User: The target is ATP synthase epsilon chain from Bacillota.

Target sequence: MSSFELKIIAINKIFYEGQSKQLILPSTDGSMGILAHHEDAVIAVSVGELRIQTAEDKWIIAVTGAGHIQISNNKVVMIVDTVELPEEIDEQRALEAKERAEEQMRQDQSTYEYYMSKANLARAMERLKIKKKYTSGL

Starting nanobody, numbered sequentially like the target: DVQLVESGGGLVQPGGSLRLSCAASESIFKGNVMAWYRQGPGEQRELVAVIFTDGFALYADSVKGRFTISRDNAKNMVYLLMSNLRPEDTAVYYCNRVFGGPWGQGTQVTVSS

A model of the two together, with the target as the first chain:
């Protein structure tokens, strides 16, 4: 299977750098897959599950925040606000963040405050979902 | 031959502004996500800002609201407008494509009273 050069950056760290055979990312319309020799594009990344097939045919699972991908000349740069492995997610803190976002939405005074709280809730819910799905939480 | 040339650094007081420029060769610049990095004394090089080919930009939290990255695709130039500078912004600033390559000499920014 052909590979492409992939770099995934959270603003404060390099999450992945190397060859990849497939990148599956969350988009507004559901999961989207990128293979080698994809046409040039700039694509928005939604909050959700990220799956990376390495050149060694191993899969890395992560939760990503919002961001963007640029595809050009068989190179893929993904830049997101956050990206975490399932084992890096603190389930208790994610639950607390979910509860705070739910309470703030009940109290929000403006359209801006409401949409910020809704985005925080979506992130917390995805972090909990991924933690449960990919760890030994039964 | 010269692949990356950073300029525009200098000595500035806290609260001041500077505009950095980066001239890149076409092979480094064309079609690439470009970035500014900085390296303080004894520190690792850190990402400051990135800019996609269509002008979309992202910033490190430490510089959001104070720094603005821009690019001129016709001239193969990247810029960093730095405002409200603080002593902790003191570093050598480098530009490069996000996938890396040879580094330029960088440009020194020093913020002190």
């Amino acid at each position: 299977m052909s590979s492409f050069e992939l770099k995934i950056i959270a603003i404060n760290k390099i999450f992945y750098e190397g060859q990849s055979k497939q990148l599956i990312l969350p988009s507004t319309d559901g999961s989207m897959g990128i293979l080698a020799h994809h046409e040039d594009a700039v694509i928005a990344v939604s909050v959700g599950e990220l799956r990376i097939q390495t050149a060694e045919d191993k899969w890395i699972i992560a939760v990503t925040g919002a961001g963007h991908i640029q595809i050009s000349n068989n190179k893929v740069v993904m830049i997101v606000d956050t990206v975490e492995l399932p084992e890096e997610i603190d389930e208790q803190r994610a639950l607390e963040a979910k509860e705070r976002a739910e309470e703030q939405m009940r109290q929000d005074q403006s359209t801006y405050e409401y949409y910020m709280s809704k985005a925080n809730l979506a992130r917390a819910m995805e972090r909990l979902k991924i933690k449960k799905k990919y760890t030994s939480g039964l | 031959d010269v692949q990356l040339v950073e300029s525009g650094g200098g000595l500035v007081q806290p609260g001041g502004s500077l505009r950095l420029s980066c001239a890149a060769s076409e092979s480094i610049f064309k079609g690439n996500v470009m970035a500014w990095y900085r390296q303080g004394p004894g520190e690792q090089r850190e990402l400051v800002a990135v800019i996609f080919t269509d002008g979309f930009a992202l910033y490190a939290d430490s510089v959001k609201g104070r720094f603005t990255i821009s690019r001129d695709n016709a001239k193969n130039m990247v810029y960093l407008l730095m405002s409200n500078l603080r002593p902790e912004d003191t570093a050598v600033y480098y530009c490069n494509r996000v996938f890396g390559g040879p580094w330029g000499q960088g440009t020194q920014v020093t913020v002190s009273s």

Reply: Every structure and effect on binding discussed here is a computed prediction, not a measurement.

User: Suppose the first trial introduces D54E into the binder's CDR2. What happens to binding?

Reply: Probably little change. The replacement keeps the negative charge and adds one methylene. Neither version is placed reliably on the target, so there are no contacts to compare, and the starting sequence remains the working design.

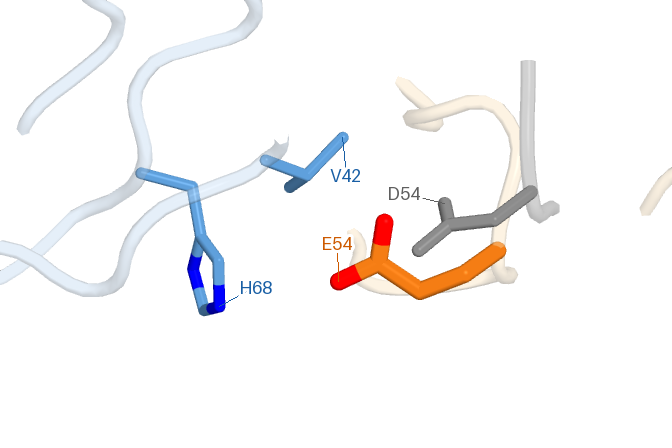
D54E near target V42 and H68, with the old side chain gray, the new one orange and target residues blue. In every panel, a dashed line is a polar contact in that particular model; only those that persist from model to model count as bonds in the text.

User: How does V98Y, in CDR3, look for binding?

Reply: Poor; predicted binding deteriorates. A small branched side chain becomes a bulky aromatic one, but with both poses uncertain, no particular clash can be blamed. V98 stays.

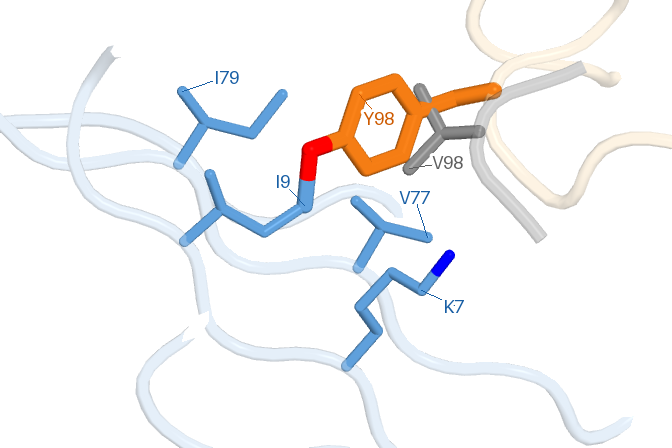
V98Y with target K7, I9, V77 and I79.

User: Suppose F52Y were present in CDR2. Would the nanobody become a poorer binder?

Reply: Yes, it is predicted to be poorer. The ring gains a hydroxyl, which could be costly if buried without a partner, though neither model is dependable enough to show that. The replacement is dropped.

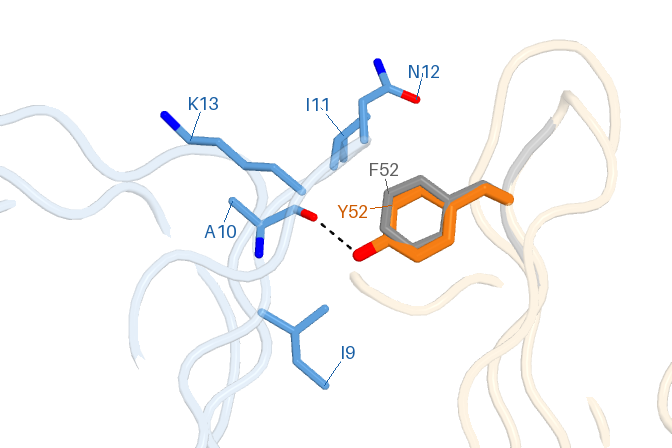
F52Y with target I9, A10, I11, N12 and K13, the old binder laid onto the new pose.

User: Tell me whether F52Y together with D54T gains or loses affinity.

Reply: It loses predicted affinity. Trading the nearby acid for a neutral threonine does not rescue the tyrosine variant, and there is still no trustworthy interface to interpret. Neither replacement is kept.

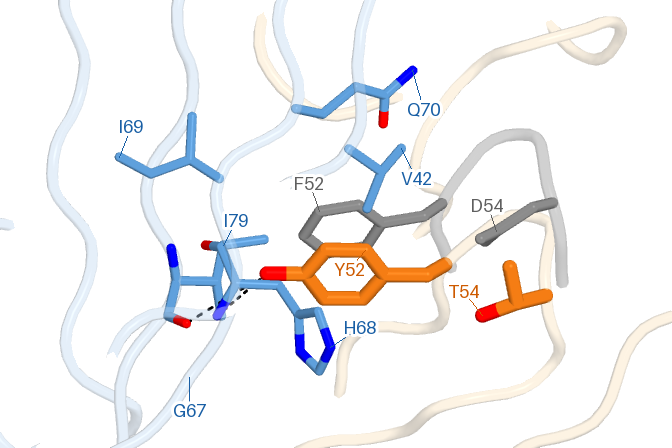
F52Y and D54T with target V42, G67, H68, I69, Q70 and I79.

User: Could V33Q, F56S, Y59M and F99W together boost binding?

Reply: No, they likely reduce it. These replacements span all three CDRs, making positions 33 and 56 polar, removing the ring at 59 and enlarging the one at 99. The pose remains unresolved and their effects cannot be separated, so the starting sequence stands.

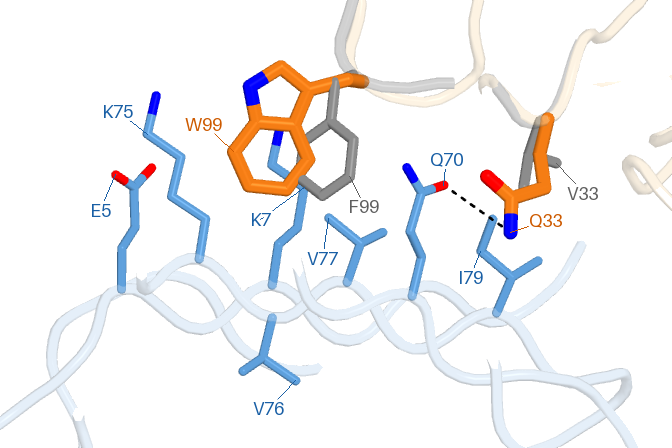
F99W and V33Q with target E5, K7, Q70, K75, V76, V77 and I79, the old binder laid onto the new pose.

User: Choose one label for F56S with L58Y, both in CDR2: beneficial, detrimental or neutral.

Reply: Beneficial, by prediction, and a credible pose now appears. Binder Y58 rests against target G67, H68 and I79 and hydrogen-bonds to H68, while binder S56 only grazes H68. Tyrosine plausibly suits this spot by offering both a ring for packing and a polar tip, although losing the bulky F56 may also matter. This becomes the working design.

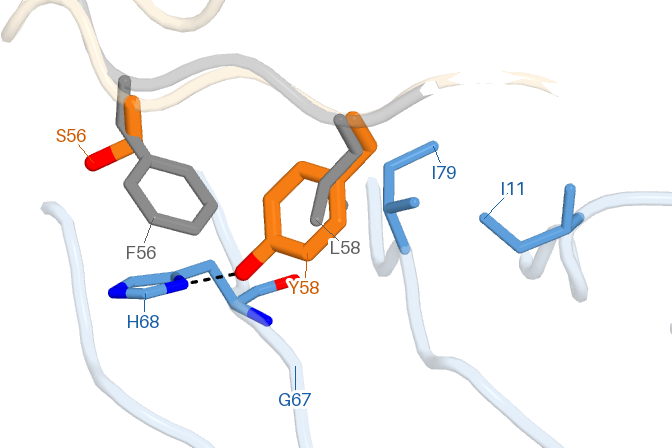
L58Y and F56S with target I11, G67, H68 and I79.

User: Suppose S56R and Y58F are introduced next. What happens to binding?

Reply: It probably weakens, and the pose becomes uncertain again. Phenylalanine lacks the hydroxyl available for bonding to target H68, and arginine puts a long, charged chain where serine only brushed that histidine. Either could be responsible, and both are discarded.

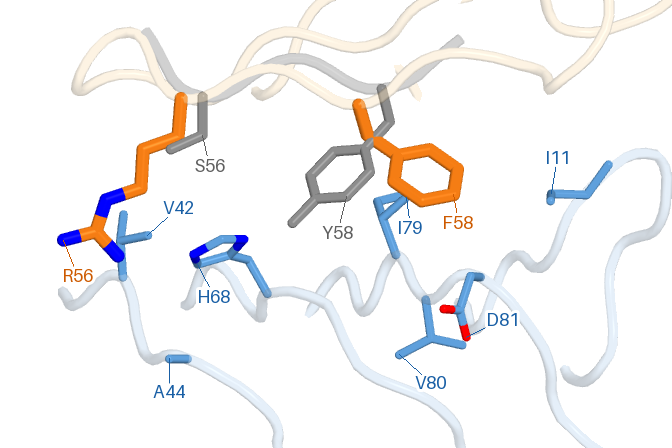
Y58F and S56R with target I11, V42, A44, H68, I79, V80 and D81.

User: How does the CDR2 combination of F52L, D54N, S56N and Y58L look?

Reply: Very promising: predicted binding improves greatly, and this becomes the working design. Binder F52 touched target H68, I69, Q70 and I79, whereas the smaller L52 meets only Q70 and I79. Binder N54 keeps the aspartate's contact with target V42 without its charge. Binder N56 lies against target H68 and hydrogen-bonds to it, a role that Y58 had filled. Position 58, leucine again, leaves target G67 and H68 for a hydrophobic patch of I9, A10 and I79.

Elsewhere, binder D61 gains a backbone hydrogen bond to target N12 and binder V98 reaches target K7, while binder F99 leaves target V76. The loop appears to match polar and nonpolar partners better, but this trial cannot credit any single replacement.

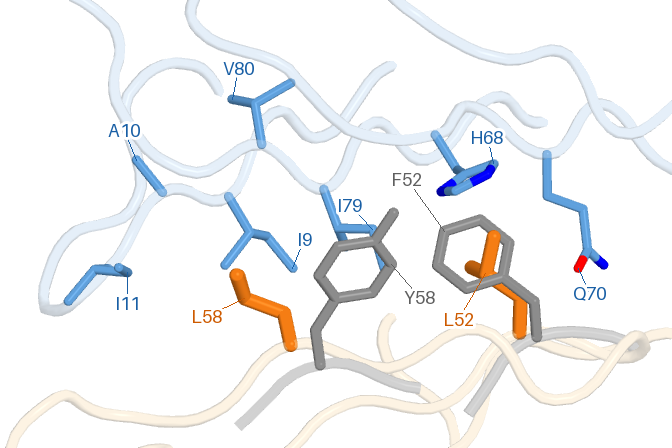
Y58L and F52L with target I9, A10, I11, H68, Q70, I79 and V80.

User: Suppose V33I and Y59K were present. Would this be a poorer binder?

Reply: Yes, a far poorer one in the prediction, with no reliable pose. Binder V33 in CDR1 sits against target Q70 and V77, where an extra methyl may not fit. Binder Y59 only skims target I11, but lysine adds a charge there, so the cause is ambiguous. The working design is unchanged.

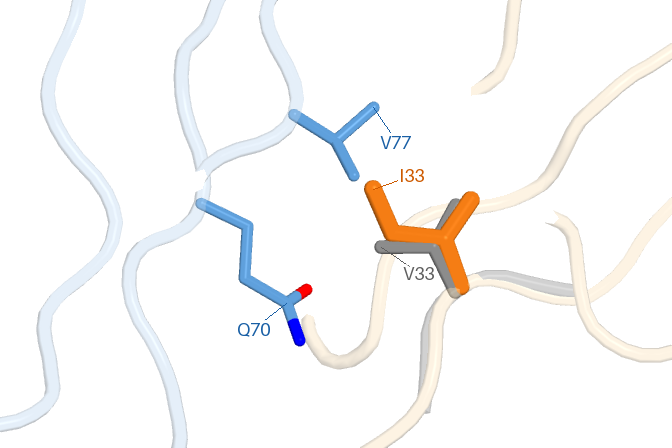
V33I with target Q70 and V77, the variant laid onto the earlier design's pose.

User: Tell me whether F99M, in CDR3, gains or loses affinity.

Reply: It loses a great deal of predicted affinity. Binder F99 covers target E5, K7, K75 and V77, and methionine keeps all but K75. The rest of the interface shifts too: binder L52 trades target Q70 for H68, and binder L58 loses target I9 and A10. New contacts from binder L47 to target I11 and binder V98 to target I9 do not compensate. A flat ring probably fits across valine and the lysines' hydrocarbon stems better than a flexible chain, so F99 stays.

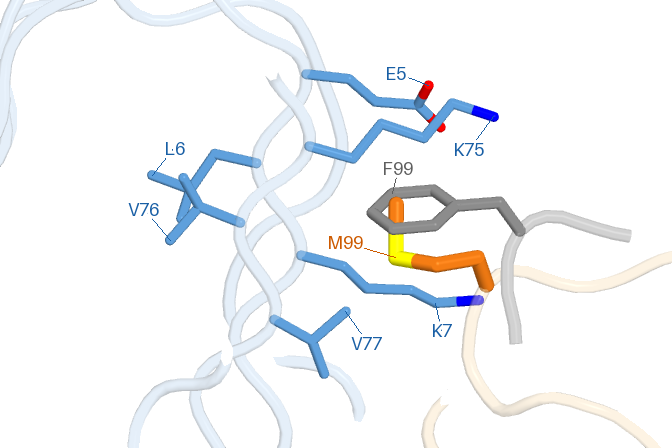
F99M with target E5, L6, K7, K75, V76 and V77.

User: Could N32Q, L52P, T53S and L58I boost binding?

Reply: No, they likely reduce it sharply, and the binder can no longer be placed with confidence. In the working design, binder N32 grazes target Q70, L52 touches it, and T53 lies against it with backbone and side-chain hydrogen bonds. Proline could distort that stretch, serine gives up threonine's methyl, and isoleucine reshapes the side chain facing target I9, A10 and I79. No single culprit can be named, and all are dropped.

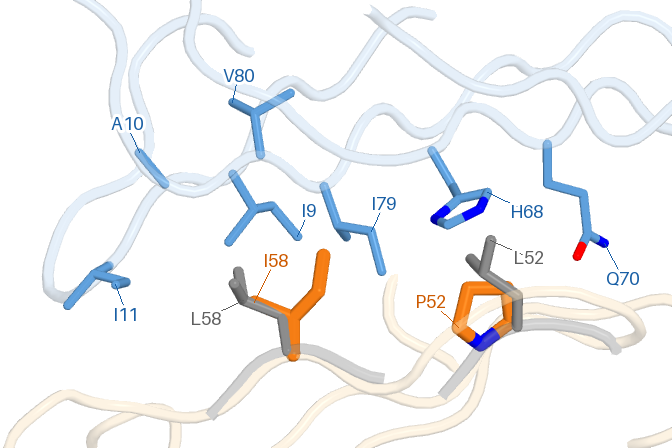
L58I and L52P with target I9, A10, I11, H68, Q70, I79 and V80, the variant laid onto the earlier design's pose.

User: Choose one label for V33I with N56Y: beneficial, detrimental or neutral.

Reply: Strongly detrimental in the prediction, leaving no dependable pose. Tyrosine replaces the compact amide that bonds to target H68, and isoleucine again adds bulk beside target Q70 and V77. V33I is now common to two large losses, though it has not been tried alone. Neither replacement is kept.

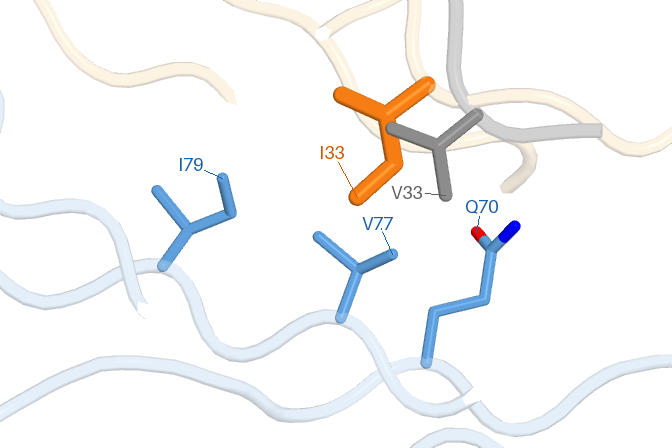
V33I with target Q70, V77 and I79.

User: Suppose L52M and N56D are introduced. What happens to binding?

Reply: It probably weakens substantially. Binder D56 still touches target H68 but loses the hydrogen bond, perhaps because aspartate lacks asparagine's side-chain donor. The longer M52 spreads beyond target Q70 and I79 onto H68 and I69. Meanwhile, binder L58 loses target I9 and A10, and binder D61 loses its bond to target N12. Either replacement could have shifted the loop, and the working design retains L52 and N56.

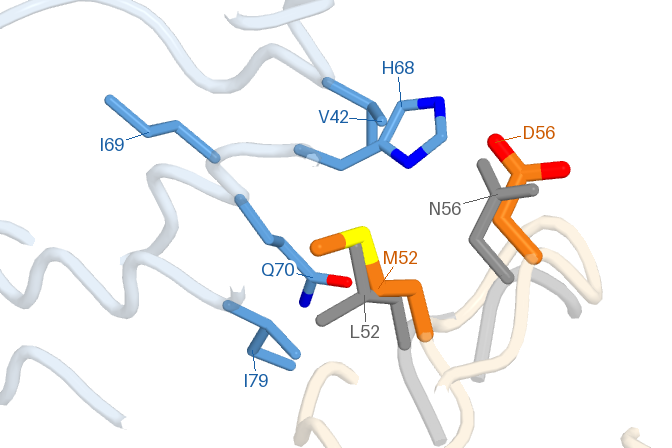
L52M and N56D with target V42, H68, I69, Q70 and I79.

User: How does V33L with V50I look for binding?

Reply: Very poor; predicted binding deteriorates steeply and the pose is left in doubt. Binder V33 meets target Q70 and V77, and binder V50 in CDR2 meets target I79. Both replacements stay hydrophobic while adding a carbon, which suggests that at least one site has little spare room. Both valines stay.

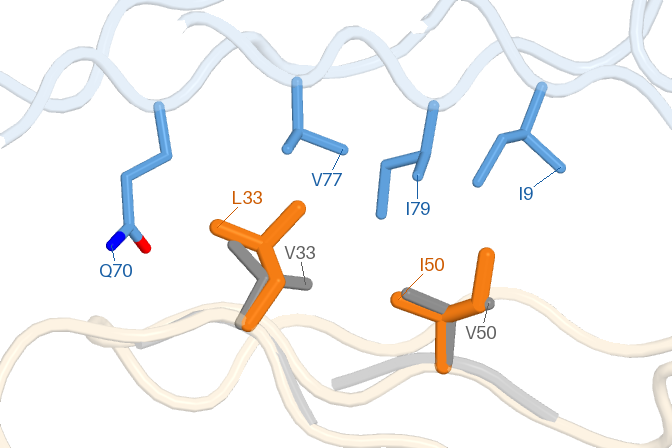
V33L and V50I with target I9, Q70, V77 and I79, the variant laid onto the earlier design's pose.

User: Suppose L52F alone were present. Would this be a poorer binder?

Reply: Yes, it is modelled as far poorer. The ring adds target H68 and I69 to leucine's contacts with Q70 and I79. Binder L47 also gains target I11 and binder F99 gains target V76, but binder L58 loses target I9 and A10, and binder D61 loses its packing against I11. This echoes the methionine variant, suggesting that a longer or bulkier residue at 52 keeps L58 off its hydrophobic patch. The single reversal shows that L52 matters in this design, and it stays.

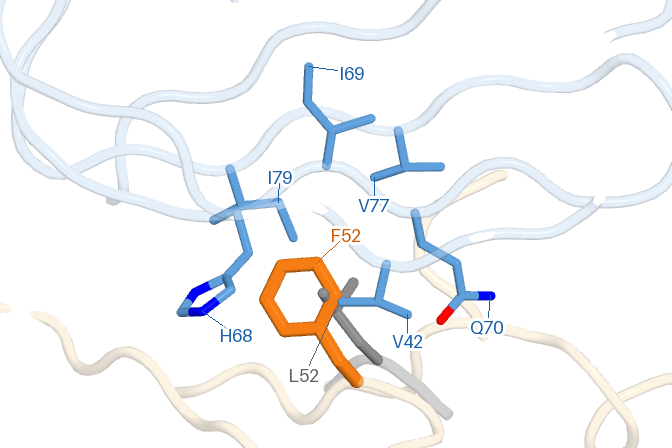
L52F with target V42, H68, I69, Q70, V77 and I79.

User: Tell me whether Y59N, in CDR2, gains or loses affinity.

Reply: It gains predicted affinity and is kept. Both residues make only glancing contact with target I11, so the direct contacts do not explain the gain. Nearby, binder L58 now reaches I11, and binder D61 forms a backbone-to-backbone hydrogen bond with I11, giving up its bond to target N12. Binder G31 loses a backbone bond to target S72. Asparagine may let its neighbors settle closer to I11.

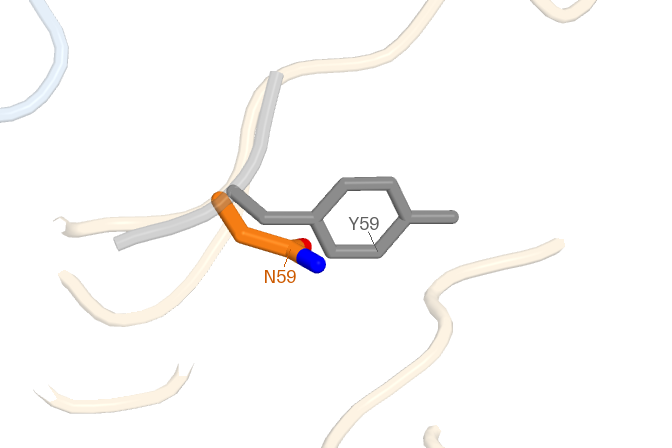
Y59N, with no target residue close enough to be drawn.

User: Which design is best overall?

Reply: The one just reached, which differs from the start by F52L, D54N, F56N and Y59N. It has a confidently modelled interface and far better predicted binding.

Final sequence: DVQLVESGGGLVQPGGSLRLSCAASESIFKGNVMAWYRQGPGEQRELVAVILTNGNALNADSVKGRFTISRDNAKNMVYLLMSNLRPEDTAVYYCNRVFGGPWGQGTQVTVSS

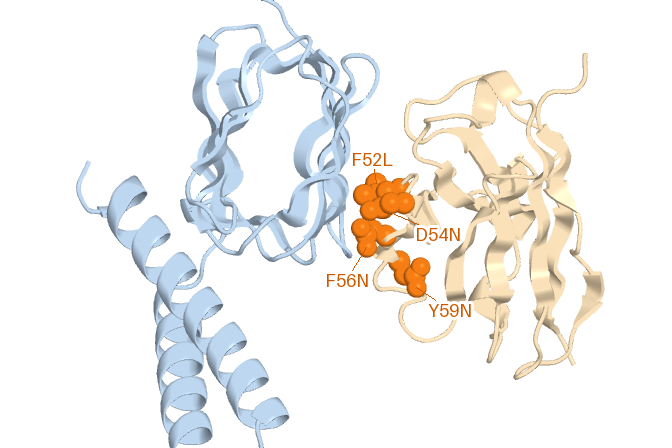
The whole final complex, with the target pale blue, the binder pale orange and side chains that differ from the start as orange spheres.

User: What does this target want from a binder?

Reply: The predictions favor moderately sized aliphatic side chains over the target's hydrophobic strand surface. Binder V50, L52 and L58 converge on target I79, with L58 extending to I9, A10, I11 and V80. Binder L47 meets target I9, and binder V33 and V98 meet target V77. An aromatic ring is favored at binder position 99, across target E5, K7, K75 and V77.

Around that core, they favor small, neutral polar residues: binder T53 bonding to target Q70, N56 bonding to target H68, N54 beside target V42, and asparagine at 59. Backbone hydrogen bonds link binder G31 to target Q70, V98 to target K7 and D61 to target I11.

The clearest things to avoid are phenylalanine at binder position 52 and methionine at 99. Enlarging V33 or V50, or putting charge or a ring at 56, also looks unfavorable, though those replacements were only tried in combination. Above all, the predictions favor a close fit that keeps binder L58 against target I9 and A10, even over extra contacts elsewhere.